Side-chain changes in an antibody Fv modelled against CopZ

The target was the bacterial copper chaperone CopZ.

Target sequence: METKSYKVEGMTCGHCVAAVKGEIDKVAGVSQVDVDLETKLVVVSGEKLDDAEIFNAVDEAGYEAQLV

Starting Fv, with VH and VL each numbered sequentially: VH: EVQLVESGPALVKPTQTLTLTCSFSGFSLSTEFEEISWIRQPPGKALEWLALISTYRGKDYITYSSSLKTRLTISKDTSKSQVVLTMTNMDPVDTATYYCARHENYEGSTDFGIDLWGRGTLVTVSS VL: QPVLTQPPSASGTPGQRVTISCSGSSSIIGSSDVSWYQQVPGTAPKLLIYGNSNRPSGVPDRFSGSKSATSASLAISGLQSEDEADYYCAAILFSGVFSLVFGGGTKLTVL

Predicted structure:
Amino acid sequence: METKSYKVEGMTCGHCVAAVKGEIDKVAGVSQVDVDLETKLVVVSGEKLDDAEIFNAVDEAGYEAQLV
Amino acid sequence: EVQLVESGPALVKPTQTLTLTCSFSGFSLSTEFEEISWIRQPPGKALEWLALISTYRGKDYITYSSSLKTRLTISKDTSKSQVVLTMTNMDPVDTATYYCARHENYEGSTDFGIDLWGRGTLVTVSS
Amino acid sequence: QPVLTQPPSASGTPGQRVTISCSGSSSIIGSSDVSWYQQVPGTAPKLLIYGNSNRPSGVPDRFSGSKSATSASLAISGLQSEDEADYYCAAILFSGVFSLVFGGGTKLTVL
Repeated sequence: METKSYKVEGMTCGHCVAAVKGEIDKVAGVSQVDVDLETKLVVVSGEKLDDAEIFNAVDEAGYEAQLV
Repeated sequence: EVQLVESGPALVKPTQTLTLTCSFSGFSLSTEFEEISWIRQPPGKALEWLALISTYRGKDYITYSSSLKTRLTISKDTSKSQVVLTMTNMDPVDTATYYCARHENYEGSTDFGIDLWGRGTLVTVSS
Repeated sequence: QPVLTQPPSASGTPGQRVTISCSGSSSIIGSSDVSWYQQVPGTAPKLLIYGNSNRPSGVPDRFSGSKSATSASLAISGLQSEDEADYYCAAILFSGVFSLVFGGGTKLTVL
């Protein structure tokens, strides 16, 4: 079980959070996604997490992830 | 019973600032998302979204329509159960019925709906 | 240029099935859920369909919604005179910030 953190700017609402969580949940190996709207941090927990796949998932949701 | 009621002036002169208040009742004071938009409709025309205010864990997060963002300010006074919209430099093209409306957050999904609308308030901008 | 395009009008007779389309780019309709609203003249809009095809409580099952990559559709079966209203589709555009977009509206006449 590993944990990775990403900064996702532009999330300002419940629909925004749901969209980001929903796309990241589709990524293989992901078991948990926590979003903090105040800090704009997305914390992903799982096994064999791949940054490129997480970046693509966030992009699919309409946002852009940055490494922290 | 959950209700939204818009209030404000019916008549505004060009260049004046419009201030509209949305009073809400029957809402839970939950710390989850509470999301209210302002939407307007010129007579005989389509609906146009103006702004969203989303309250999460006691903090307000705000988004404006990109085309109008320099003219709009939205705020929330939770102690009065009110959301306030201010729109500067009014013009006759801004004549419309203004609605406040609640967004529903459907648990565990990206589903979207505006499940509750105020009755609207007509604002006429005329010299 | 409108982001979501609806026909300006539609018509039917009681008992018929009518459909109202909502066309857009795959970046909006393909990536976002569509909701539908009924607006009886002189009143506020009322939610009919959310999440492409879900009916909120109190909306009759003769209203249904569907979506493809570039188009959404509202269908009304067993058309009734009280269905005469304006109908709007809406979608959320997620492009770095939240944006809510409405279609131009469709006036449905029941003959």

All structures and binding outcomes described here were computed, not measured.

In round 1, VH T110I was predicted to impair binding relative to the starting design, which remained the incumbent. Thr110, in CDR-H3, had rested against Ala18 in a helix of the target. Isoleucine kept the branched shape of threonine but replaced its hydroxyl with a larger nonpolar group. The variant could not be placed reliably on CopZ, so a penalty for the extra bulk or the lost polarity could only be inferred.

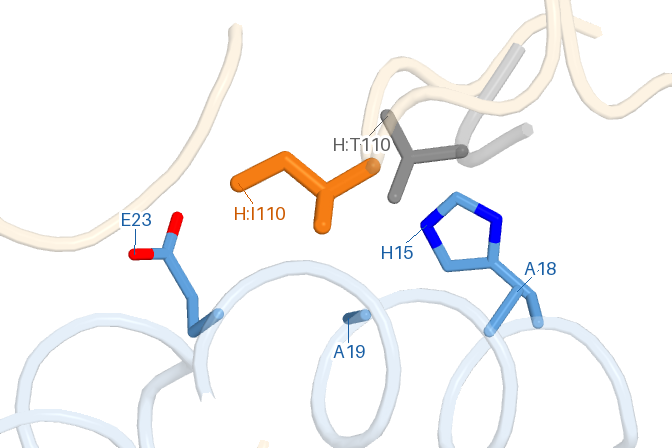
VH T110I near target His15, Ala18, Ala19 and Glu23, with the old side chain in gray, the new one in orange and target residues in blue. Dashes in these pictures mark polar contacts in a single prediction; only those that persist from model to model count as bonds in the text.

Round 2 introduced VL I92E, and predicted affinity was lower. Ile92, in CDR-L3, had packed against target His15, whereas the glutamate variant gave no dependable model of the complex. Although a carboxylate can pair with histidine, burying a charge in place of a hydrocarbon side chain may have cost more than any such pairing returned.

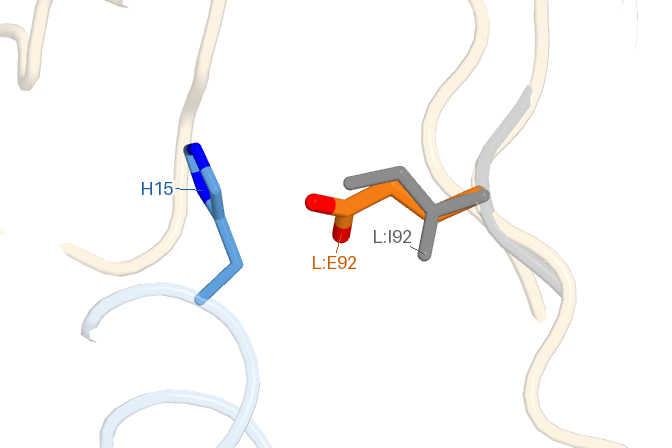
VL I92E beside target His15, with the variant overlaid on the earlier design's pose.

VH S54L, tested in round 3, ranked worse than the incumbent. The small Ser54 of CDR-H2 had lain against Cys13 in a target loop. With leucine, the binding arrangement became uncertain. Cysteine is generally a good partner for nonpolar groups, which suggested that the difficulty was a lack of room.

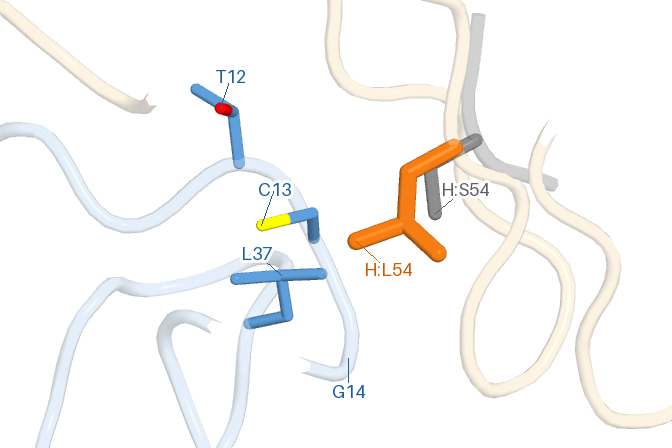
VH S54L with target Thr12, Cys13, Gly14 and Leu37, overlaid on the earlier design's pose.

The change in round 4, VH Y56L, was predicted to impair binding. Tyr56, also in CDR-H2, had packed against the loop residue Leu37 of CopZ. Leucine preserved hydrophobic character but gave up the reach, flat ring and hydroxyl of tyrosine. No trustworthy pose emerged to show which of these mattered.

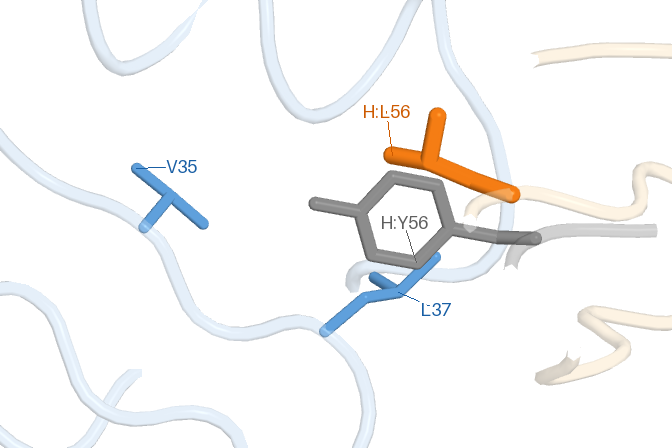
VH Y56L near target Val35 and Leu37, overlaid on the earlier design's pose.

Round 5 tested VH T110L, which also lowered predicted affinity. The contact of Thr110 with target Ala18 gave way to a poorly defined complex. Since isoleucine and leucine branch differently yet both fared worse, the position seemed to prefer the smaller size or the hydroxyl of threonine.

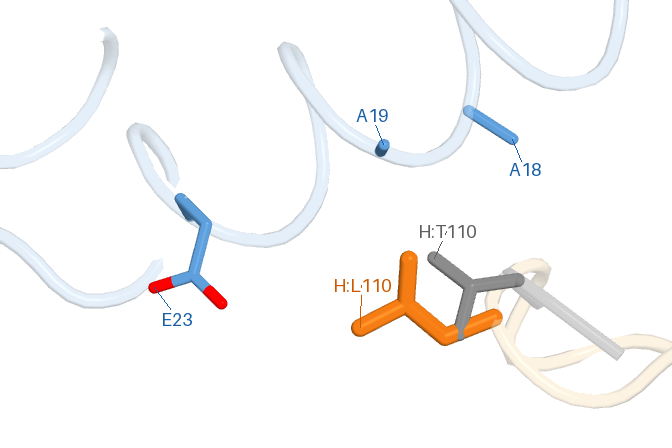
VH T110L near target Ala18, Ala19 and Glu23.

With VH N105Y in round 6, the design ranked worse. Asn105 of CDR-H3 had touched target His15, and the tyrosine variant had no well-supported placement. An aromatic ring can stack on histidine, but a compact polar amide may have been easier to accommodate at this end of the target helix.

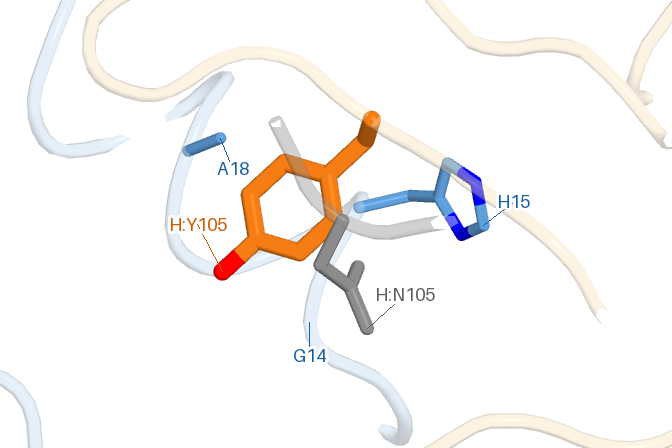
VH N105Y near target Gly14, His15 and Ala18.

In round 7, VL I92L was predicted to improve binding, and the variant became the incumbent. Leu92 packed against target His15 as isoleucine had, and elsewhere VH Tyr56 gained a hydrogen bond to the backbone of target Val35. Leucine has the same size as isoleucine but branches one carbon farther from the main chain, which may have let the Fv settle more comfortably. Together with the glutamate result, this suggested that the position wanted a nonpolar side chain and was sensitive to its shape.

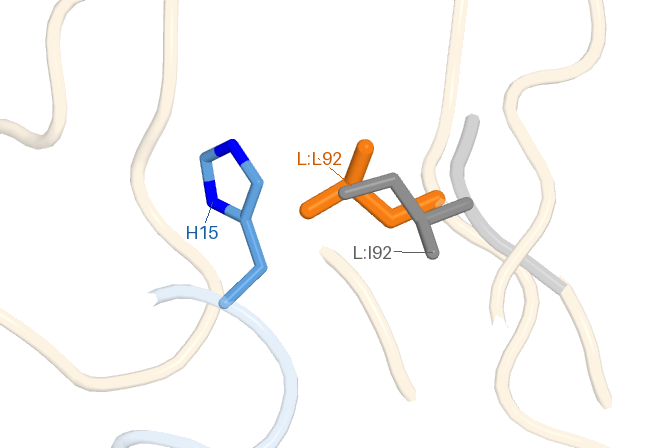
VL I92L beside target His15.

Round 8 added VL F94K to the new incumbent, and predicted affinity was far lower. Phe94 of CDR-L3 had spanned target His15, Cys16 and Ala19 in the helix and Tyr63 in a nearby loop. The lysine variant yielded no credible pose. A slender, charged side chain was presumably a poor substitute for a broad ring on this largely uncharged patch.

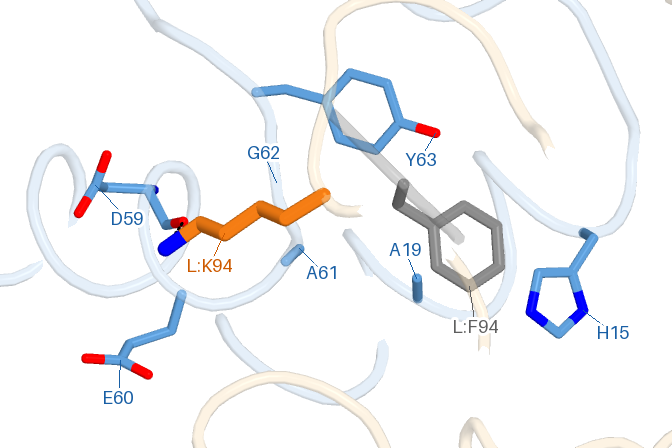
VL F94K with target His15, Ala19 and the stretch from Asp59 to Tyr63.

VH E34I, in round 9, ranked far worse. Glu34 of CDR-H1 had made no consistent contact with CopZ, yet the complex could not be modelled with confidence once it was replaced. Contacts therefore did not explain the result. Because the residue sat between VH Phe33 and VH Glu35, both of which met the target, an effect on loop shape was one possibility.

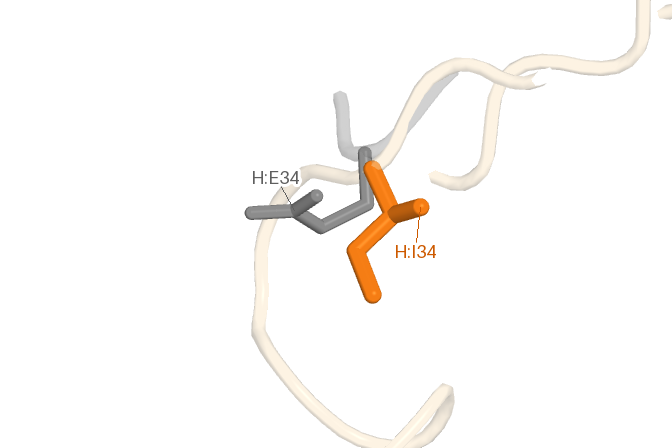
VH E34I overlaid on the earlier design's pose, with no target residue close enough to be drawn.

Round 10 brought VL D33S and a higher predicted affinity, so this change was carried forward alongside VL I92L. Neither aspartate nor serine at this CDR-L1 position touched the target consistently, although VH Asn105 now packed against target Gly14. The benefit appeared to be indirect. Removing a negative charge might have eased the approach to an acidic target or let neighbouring loops shift, but the contacts did not establish a cause.

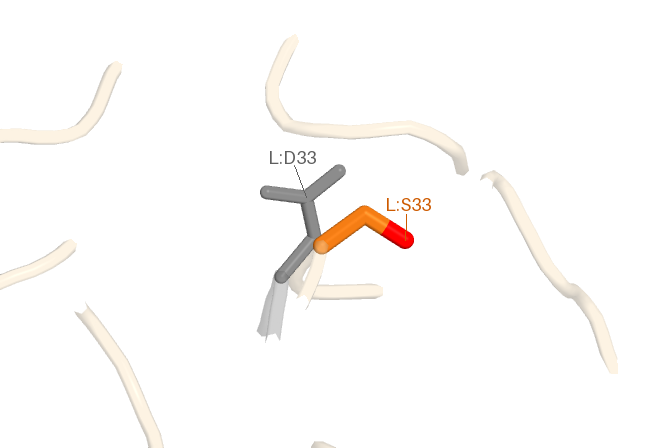
VL D33S, with no target residue close enough to be drawn.

In round 11, VH L52Y was predicted to impair binding severely. Leu52 of CDR-H2 had packed against target Cys13, and no reliable pose was found with tyrosine. That cysteine was already enclosed by side chains from both VH and VL, so a long, rigid ring probably crowded the site, much as leucine may have done at VH position 54.

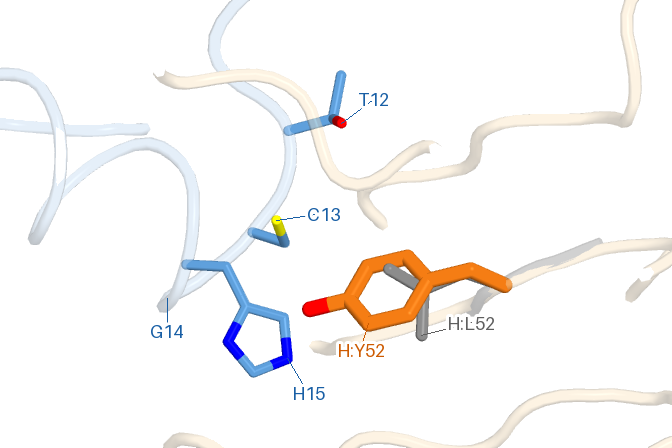
VH L52Y with target Thr12, Cys13, Gly14 and His15, overlaid on the earlier design's pose.

Predicted affinity was also much lower for VL F98W in round 12. In the incumbent, Phe98 of CDR-L3 lay against target Cys13, His15 and Cys16. Tryptophan retained aromatic character but left the position of the Fv unresolved. Its larger double ring may have exceeded the space around the two cysteines.

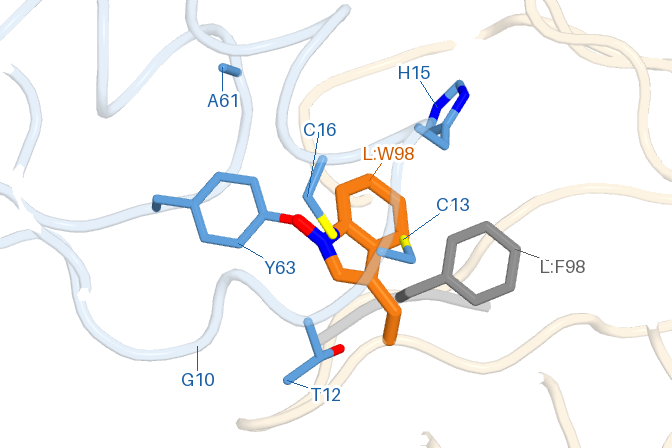
VL F98W with target Gly10, Thr12, Cys13, His15, Cys16, Ala61 and Tyr63.

VH K59N, in round 13, left predicted binding about the same and was not adopted. Lys59 of CDR-H2 had packed against the target loop residue Glu38 and formed a salt bridge with it, whereas the shorter, neutral asparagine only grazed that glutamate. The ion pair thus seemed to contribute little, as often happens when water competes for both charges.

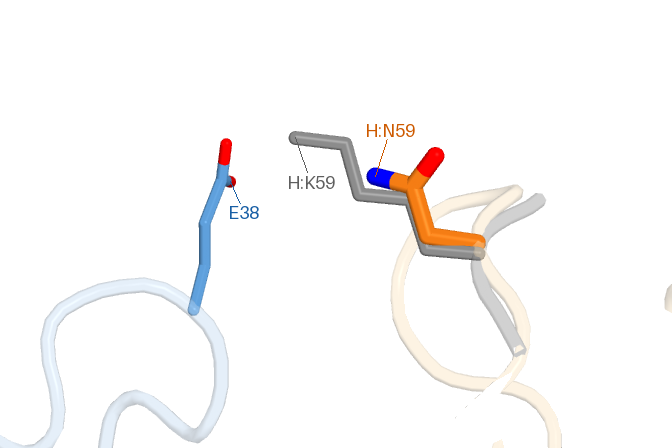
VH K59N beside target Glu38.

Round 14 examined VL F94L, which ranked far worse than the incumbent. The packing of Phe94 against target His15, Cys16, Ala19 and Tyr63 had no dependable counterpart in the leucine model. As leucine is uncharged, the charge of lysine was unlikely to be the whole explanation for round 8. Loss of the broad aromatic surface fitted both results.

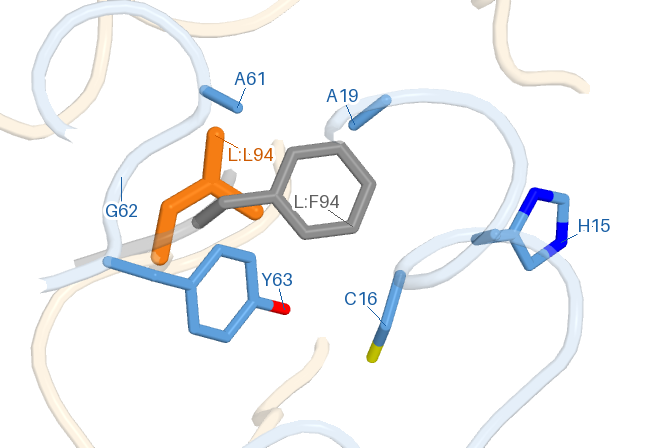
VL F94L with target His15, Cys16, Ala19, Ala61, Gly62 and Tyr63.

In round 15, VL F94P was predicted to impair binding greatly, again without a settled pose. Proline could hardly have bridged the target helix and Tyr63 as phenylalanine did, and it may also have distorted the CDR-L3 backbone. Lysine, leucine and proline all lack an aromatic ring, which remained the simplest shared explanation.

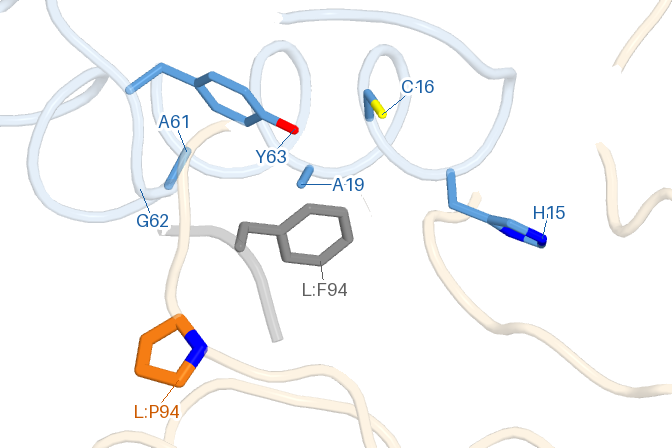
VL F94P with target His15, Cys16, Ala19, Ala61, Gly62 and Tyr63, overlaid on the earlier design's pose.

The best design overall carried VL I92L + D33S and ranked far better than the start, with a moderately confident predicted interface. In its model, VH His103 and VH Asn105 both hydrogen-bonded to target His15, while the bond from VH Tyr56 to target Val35 seen in round 7 was absent.

Final sequence: VH: EVQLVESGPALVKPTQTLTLTCSFSGFSLSTEFEEISWIRQPPGKALEWLALISTYRGKDYITYSSSLKTRLTISKDTSKSQVVLTMTNMDPVDTATYYCARHENYEGSTDFGIDLWGRGTLVTVSS VL: QPVLTQPPSASGTPGQRVTISCSGSSSIIGSSSVSWYQQVPGTAPKLLIYGNSNRPSGVPDRFSGSKSATSASLAISGLQSEDEADYYCAALLFSGVFSLVFGGGTKLTVL

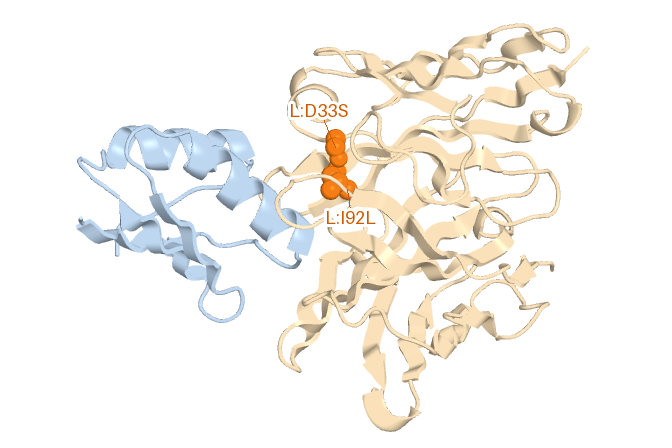
The final complex, with CopZ in pale blue, the Fv in pale orange and side chains that differ from the start as orange spheres.

Overall, the predictions favored a close fit around target Cys13, His15 and Cys16. Phenylalanine was preferred at VL 94, reaching across to target Tyr63, and at VL 98, against both cysteines. Target His15 was best served by leucine at VL 92 and a compact polar asparagine at VH 105. VH Leu52 and Ser54 suited target Cys13, VH Thr110 suited target Ala18, and VH Tyr56 suited target Leu37. The model also relied on untested contacts, including packing by VH Phe33, Tyr61 and Phe112 and hydrogen bonds from VH Glu35, VH Thr63 and VL Gly96 to target Gly14, Thr12 and Gly62, respectively.

The predictions disfavored larger side chains at VH 52, 54, 105 and 110 and VL 98, loss of the ring at VL 94 or VH 56, and a negative charge at VL 92. The salt bridge to target Glu38 appeared dispensable. Outside the direct contacts, they favored serine over aspartate at VL 33 and glutamate over isoleucine at VH 34.